# Mutating a nanobody against a flavodoxin-like domain

The target is a flavodoxin-like domain-containing protein from unclassified Chloroflexota.

Target sequence: MSMSNKILVTYASRTGATAGVAEAIAKTLAENGAEVDVYPMQEVFNLTPYHAVIAGSAVQNRQWLPEAMQFIRTHQTELNRKPFAMFLCA

Starting nanobody, numbered sequentially rather than by an antibody scheme: EVKLVESGGGLVQPGGSLRLSCAASGSISDFIAVGWYRQTPGKQRDLVADITSLDITSYGDSVKGRFTISRDNTKNTVYLQMNSLKPEDTAVYYCYGRTYTTEKYWGQGTQVTVSS

Predicted complex (target, then binder):
Amino acid sequence: MSMSNKILVTYASRTGATAGVAEAIAKTLAENGAEVDVYPMQEVFNLTPYHAVIAGSAVQNRQWLPEAMQFIRTHQTELNRKPFAMFLCA
Amino acid sequence: EVKLVESGGGLVQPGGSLRLSCAASGSISDFIAVGWYRQTPGKQRDLVADITSLDITSYGDSVKGRFTISRDNTKNTVYLQMNSLKPEDTAVYYCYGRTYTTEKYWGQGTQVTVSS
């Protein structure tokens, strides 16, 4: 844990529910010694500072929100090289 | 409707300290994150620090270890303690808040100048 990598918890949310879940995940990680940033996806421009990414999206019409799909497409190469987990809020 | 007002900027010598305050006219609990960006002429605003409603803090790389963000919900205020100030910290510092629905609110800015 003293050598923990910086983790990004990022989200796409419309009503705030997914943002709240992202914050709770980040709090749990931080309490266990992780260095964690929490940002909405549209404010994340590069993944270089992060060794791991947790990305969550609200679901609309059985799909991730458009900004979440764009985030994945924009960062696909880096996400394929890093530990990456996703969560969904219906 | 929500207004953010910064205070505490000024002129300080290298190695010195300043504390910035940002008072919100509404409840800071309406924001998922509140914090500070800074801007030098001709450049984009850069993250300095922010703090979430669950006290998760984030810092720009150039200020990590020197600056500390905190909040006081009873005073509806966010603080930035700036230690070991360097000339490259000279900038206009903007308070900002981000809501759970991703709206952003900005203060008017306060000048911090680090010069001998």
């Amino acid at each position: 844990m003293s050598m923990s990598n910086k983790i990004l918890v990022t989200y796409a949310s419309r009503t705030g529910a997914t943002a709240g879940v992202a914050e709770a995940i980040a709090k749990t990680l931080a309490e266990n010694g992780a260095e964690v940033d929490v940002y909405p996806m549209q404010e994340v421009f590069n993944l270089t500072p992060y060794h791991a990414v947790i990305a969550g999206s609200a679901v609309q019409n059985r799909q991730w929100l458009p900004e979440a799909m764009q985030f994945i497409r924009t960062h696909q190469t880096e996400l394929n090289r890093k530990p990456f987990a996703m969560f969904l809020c219906a | 409707e929500v207004k953010l007002v910064e205070s505490g900027g000024g002129l300080v010598q290298p190695g010195g300290s300043l504390r910035l305050s940002c008072a919100a006219s509404g409840s800071i609990s309406d924001f998922i994150a509140v914090g500070w960006y800074r801007q030098t002429p001709g450049k984009q605003r850069d993250l300095v620090a922010d703090i979430t409603s669950l006290d998760i803090t984030s810092y720009g790389d150039s200020v990590k270890g020197r600056f500390t963000i905190s909040r006081d919900n009873t005073k509806n205020t966010v603080y930035l303690q700036m230690n070991s100030l360097k000339p490259e910290d000279t900038a206009v510092y903007y308070c900002y808040g981000r809501t759970y629905t991703t709206e952003k609110y900005w203060g008017q800015g306060t000048q911090v100048t680090v010069s001998s």

All structures and effects on binding described here are a model's predictions, not measurements.

## Step 1: T52N and S53Y

Judged against the starting design, our first parent, the T52N/S53Y variant's predicted hold on the target is looser. Thr52 and Ser53 in CDR2 both hydrogen-bond to target Glu23, whereas the variant cannot be placed reliably. Small hydroxyl side chains may suit this carboxylate, although the two mutations cannot be judged separately.

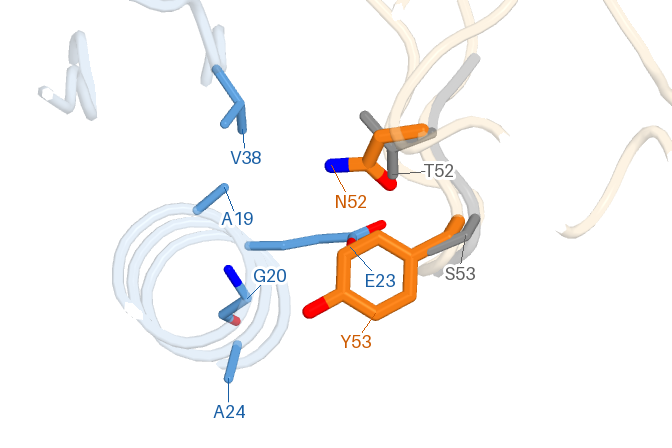
T52N and S53Y overlaid on the parent's pose near target Glu23, with old side chains gray, new ones orange and target residues blue. In every panel, a dashed line is a polar contact in that particular model; only those that persist from model to model count as bonds in the text.

## Step 2: R98S

In modelled binding, the R98S variant is impaired. Arg98 in CDR3 rests against target Pro40 and forms a salt bridge with Glu43. Serine has neither the reach nor the charge, which probably explains why no dependable binding mode emerges.

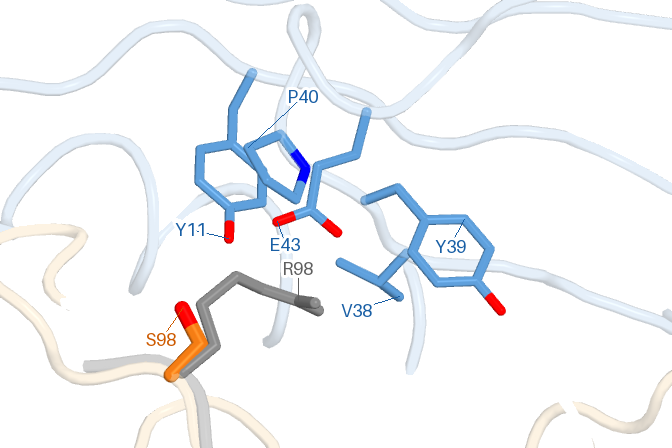
R98S overlaid on the parent's pose near target Pro40 and Glu43.

## Step 3: T52N, L54F and T102L

The model suggests that T52N, L54F and T102L leave affinity lower than before. In CDR2, Thr52 bonds to target Glu23, and Leu54 engages Glu23 and Lys27 through packing and backbone hydrogen bonds. Thr102 in CDR3 only grazes the target. The variant's position is uncertain, but disturbance of CDR2 is a plausible cause.

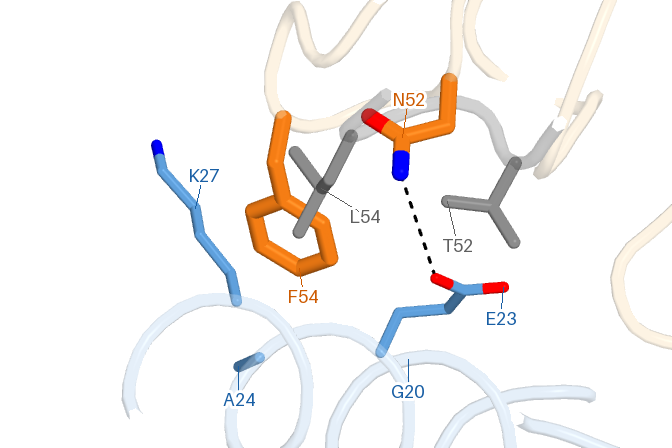
L54F and T52N beside target Glu23 and Lys27.

## Step 4: I56L, R98Q and K104F

Should I56L, R98Q and K104F be made, recognition of the target is expected to deteriorate. Ile56 in CDR2 lies against target Ala26, Lys27 and Val38, while CDR3's Arg98 and Lys104 pair with target Glu43. No convincing complex results, perhaps partly because both positive charges are removed.

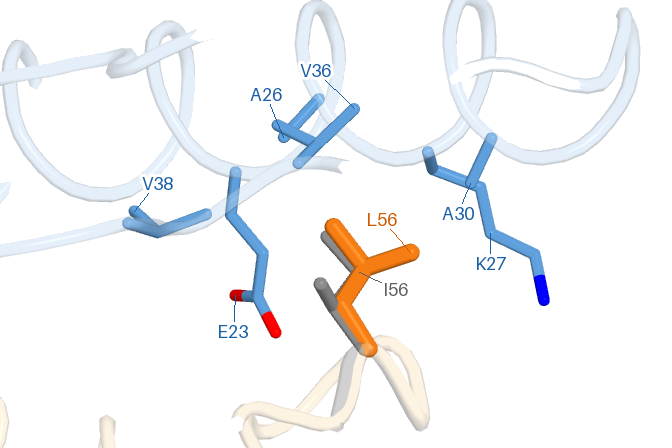
I56L overlaid on the parent's pose near target Ala26, Lys27 and Val38.

## Step 5: D50I

Compared with the parent, the D50I variant has a firmer predicted hold. Asp50 in CDR2 only brushes target Tyr39, isoleucine makes no persistent contact, and binder Lys104 loses its salt bridge to target Glu43. The contacts therefore do not explain the gain. This variant becomes the parent.

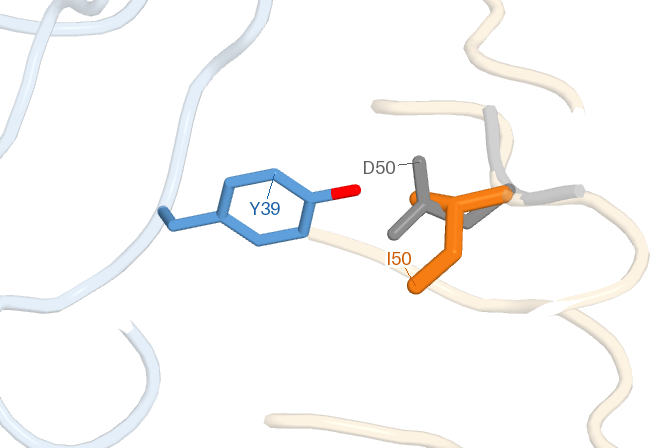
D50I beside target Tyr39.

## Step 6: I32F

Computed binding of the I32F variant is severely impaired. Ile32 in CDR1 packs against Ala19 and Glu23 on a target helix. With phenylalanine the model finds no settled arrangement, suggesting that a broad, rigid ring fits poorly here.

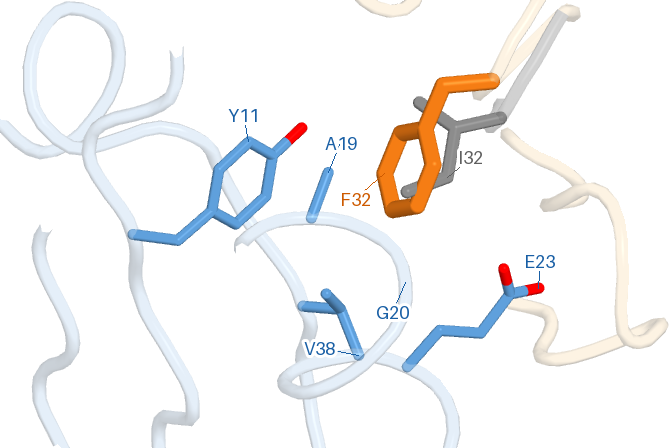
I32F beside target Tyr11, Ala19 and Glu23.

## Step 7: T102D

According to the model, T102D leaves affinity about where it was. Thr102 in CDR3 now rests on target Ser13, whereas aspartate merely skims target Gln42. The Ser13 contact seems to contribute little, and the parent is retained.

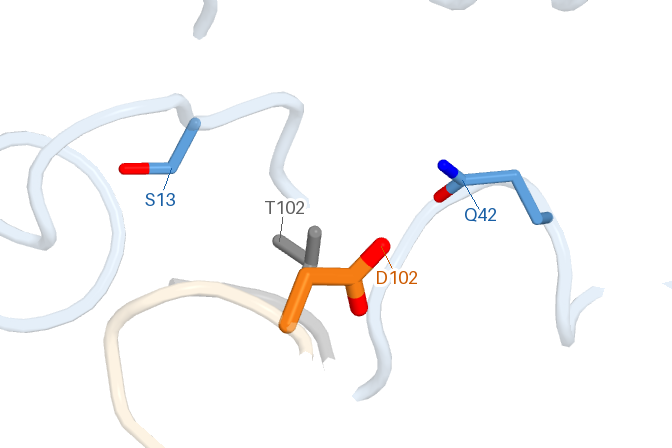
T102D beside target Ser13 and Gln42.

## Step 8: I32M

With I32M, recognition is predicted to improve. Methionine preserves CDR1's packing on target Ala19 and Glu23 and also reaches Tyr11. Binder Arg98 gains a hydrogen bond to that tyrosine, while binder Tyr100 gains one to target Glu23 and packs against Gly20. A flexible, unbranched chain may fill space that isoleucine cannot reach and phenylalanine cannot fit. I32M is carried forward.

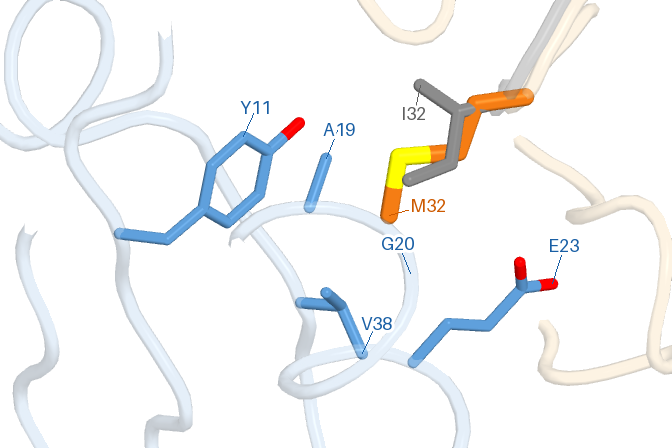
I32M beside target Tyr11, Ala19 and Glu23.

## Step 9: L54I

Judged against the new parent, the L54I variant's modelled hold is looser. Isoleucine still touches target Glu23 and Lys27 but lacks leucine's backbone hydrogen bonds to them. Binder Thr52 also loses contact with Glu23, and Ser53 loses its backbone bond to it. Branching near the backbone probably shifts CDR2, outweighing new packing of binder Tyr100 on that glutamate.

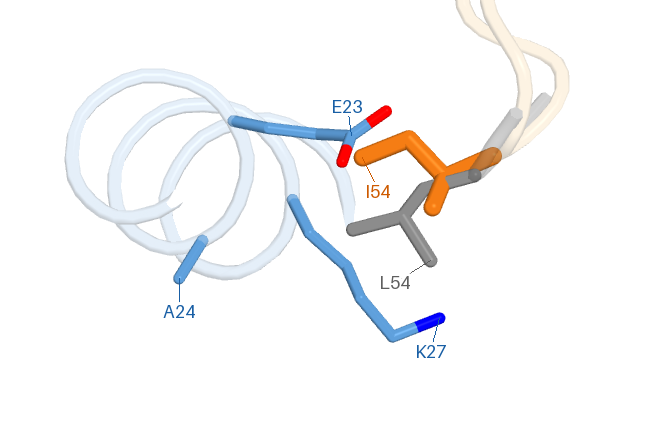
L54I beside target Glu23, Ala24 and Lys27.

## Step 10: L54I and T101V

Predicted binding of the L54I/T101V variant is greatly impaired. Thr101 in CDR3 lies against target loop residues Arg14 and Thr15, but the variant has no trustworthy placement. Since L54I alone costs less, exchanging threonine's hydroxyl for a methyl group appears to add a penalty beside this polar loop.

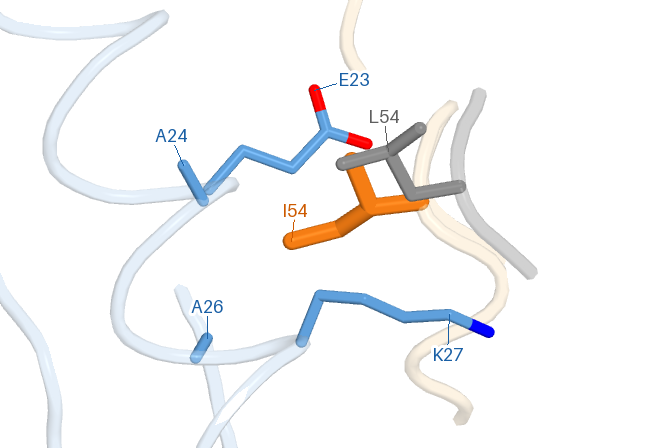
L54I overlaid on the parent's pose near target Glu23 and Lys27.

## Step 11: R98K and Y100L

The model suggests that R98K with Y100L leaves affinity far lower. In CDR3, Arg98 hydrogen-bonds to target Tyr11 and the Val38 backbone, besides contacting Pro40 and Glu43. Binder Tyr100 covers target Ala19 and Gly20 and bonds to Glu23. Lysine keeps the charge without arginine's spread of hydrogen-bond donors, and leucine has no hydroxyl. Either loss could explain why the complex becomes ill-defined.

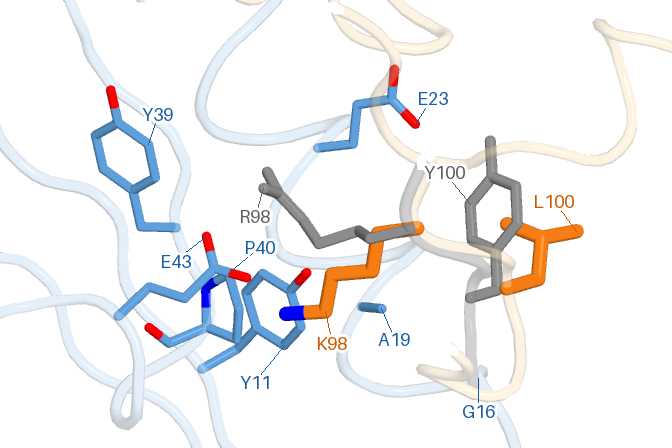
R98K and Y100L overlaid on the parent's pose near target Tyr11, Glu23 and Glu43.

## Step 12: S53Y, Y100L and T101E

Should S53Y, Y100L and T101E be made, predicted recognition deteriorates sharply. The mutations replace CDR2 and CDR3 side chains that bond to target Glu23, and alter the residue facing target Arg14 and Thr15. The new contacts are uncertain, but weaker bonding around Glu23 is a reasonable suspect.

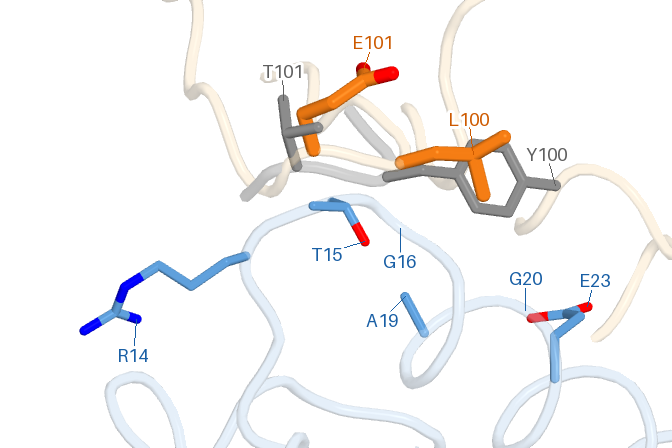
Y100L and T101E beside target Arg14, Thr15 and Glu23.

## Step 13: T57V, R98I and Y100N

Relative to the parent, the T57V/R98I/Y100N variant's computed hold is much looser. Thr57 in CDR2 hardly reaches target Val36, so the CDR3 mutations are likelier reasons that no clear pose forms. Isoleucine cannot reproduce Arg98's polar bonds, and asparagine lacks the ring that Tyr100 lays against the target helix.

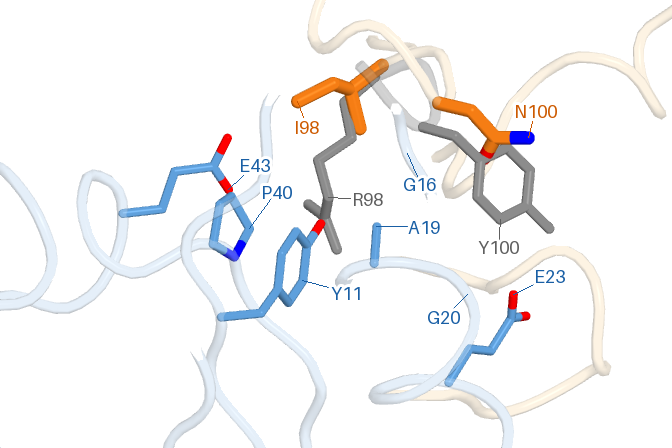
R98I and Y100N overlaid on the parent's pose near target Tyr11, Glu23 and Glu43.

## Step 14: T101L and K104N

In predicted binding, the T101L/K104N variant is heavily impaired. Within CDR3, Leu101 keeps target Thr15 but loses Arg14. Lys104, which in this parent again pairs with target Glu43, gives way to an asparagine that scarcely reaches it. Step 5 tolerates losing that bridge, so a hydrophobic residue at 101 may share the blame, as in step 10.

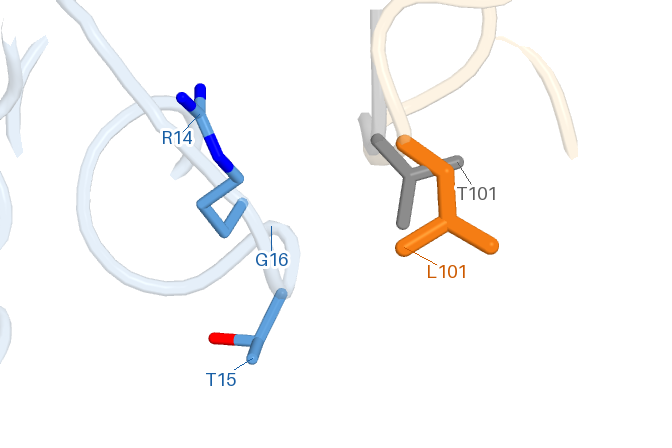
T101L beside target Arg14, Thr15 and Gly16.

## Step 15: S53N and T101E

The model indicates that S53N with T101E leaves affinity higher than before. In CDR2, Asn53 keeps the backbone hydrogen bond to target Glu23 but not serine's side-chain bond. In CDR3, Tyr100 gains packing on that glutamate, and Glu101 retains target Thr15 while losing Arg14. Negative charge near this arginine might help, but no salt bridge appears, and neither mutation can be credited alone. Both enter the parent.

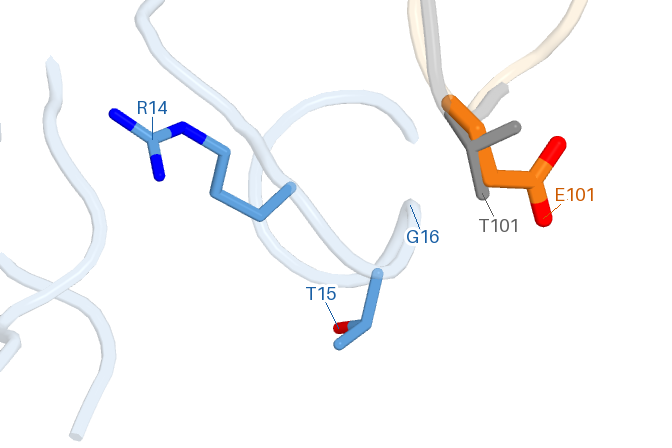
T101E beside target Arg14, Thr15 and Gly16.

## Step 16: L54S, S58N and E101D

If L54S, S58N and E101D are made, recognition is expected to deteriorate markedly. In CDR2, Ser54 adds a side-chain bond to target Glu23 but loses the backbone bond to Lys27. Binder Thr52 releases target Glu23, and binder Ile56 releases target Lys27.

Elsewhere, binder Asn58 keeps serine's bond to target Asp37 and adds packing there and on Tyr39. Binder Asp101 stays on target Thr15, and Lys104 regains its salt bridge. These contacts apparently cannot compensate, perhaps because leucine helps seat CDR2 as a whole.

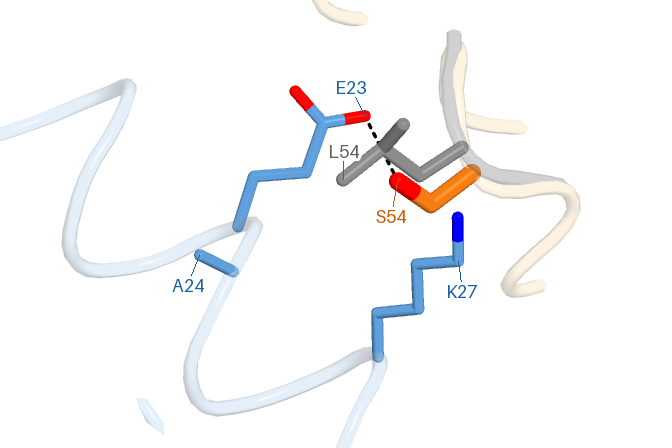
L54S beside target Glu23, Ala24 and Lys27.

## Step 17: I50E, T57I and Y96R

Judged against the parent, the I50E/T57I/Y96R variant's predicted hold is firmer. In CDR3, Arg96 replaces tyrosine's hydrogen bond to target Glu43 with a salt bridge. In CDR2, Glu50 and Ile57, like their predecessors, only skim the target strand spanning Val36 to Tyr39. The charge pair is the most plausible contributor, although no variant isolates it. All three mutations are kept.

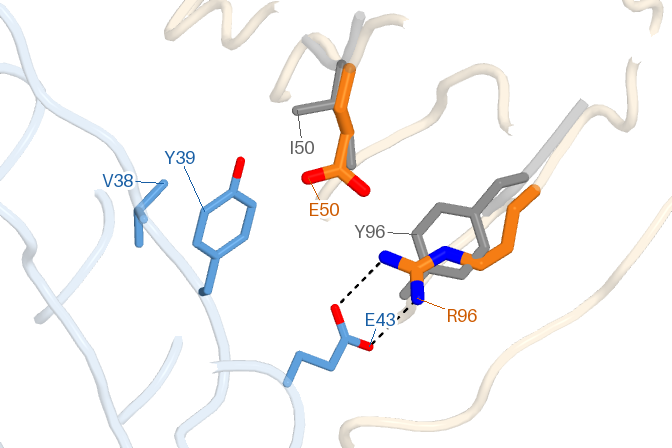
Y96R and I50E beside target Val38, Tyr39 and Glu43.

## The resulting design

The best design carries I32M, D50E, S53N, T57I, Y96R and T101E. It is predicted to bind far better than the starting nanobody, and its interface is modelled with confidence.

Final sequence: EVKLVESGGGLVQPGGSLRLSCAASGSISDFMAVGWYRQTPGKQRDLVAEITNLDIISYGDSVKGRFTISRDNTKNTVYLQMNSLKPEDTAVYYCRGRTYETEKYWGQGTQVTVSS

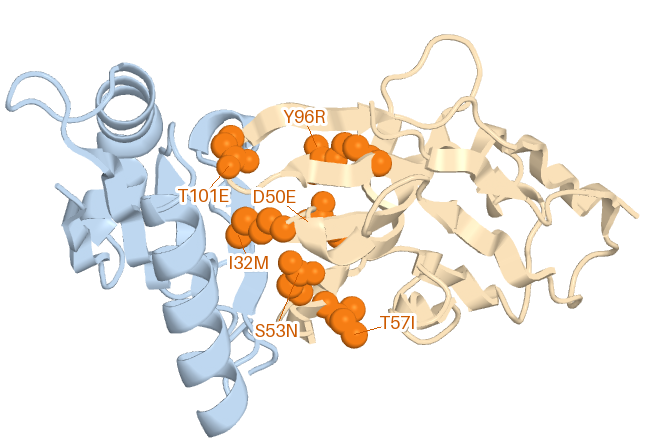
The final complex, with the target pale blue, the binder pale orange and side chains that differ from the start as orange spheres.

## What this target wants from a binder

The predictions favor a binder that surrounds target Glu23 with hydrogen-bond donors and packs closely on its helix. Binder Thr52 and Tyr100 supply hydroxyls, the backbone at 53 and 54 adds further bonds, and Leu54 and Ile56 provide aliphatic packing. At binder position 32, flexible methionine is preferred and reaches target Tyr11.

They also favor arginine at binder positions 96 and 98, the first pairing with target Glu43 and the second bonding to target Tyr11 and the Val38 backbone. Along the target strand, binder Ser58 and Lys64 meet Asp37 and Glu35, though neither is tested alone. Binder position 101 seems best kept polar, as threonine or glutamate.

The predictions disfavor phenylalanine at 32, isoleucine at 54 and serine at 98. Every variant replacing Thr52, Leu54, Arg98 or Tyr100 fares worse, although the evidence for 52 and 100 comes only from combined mutations. Avoid adding contacts at the expense of CDR2's modelled grip on target Glu23 and Lys27.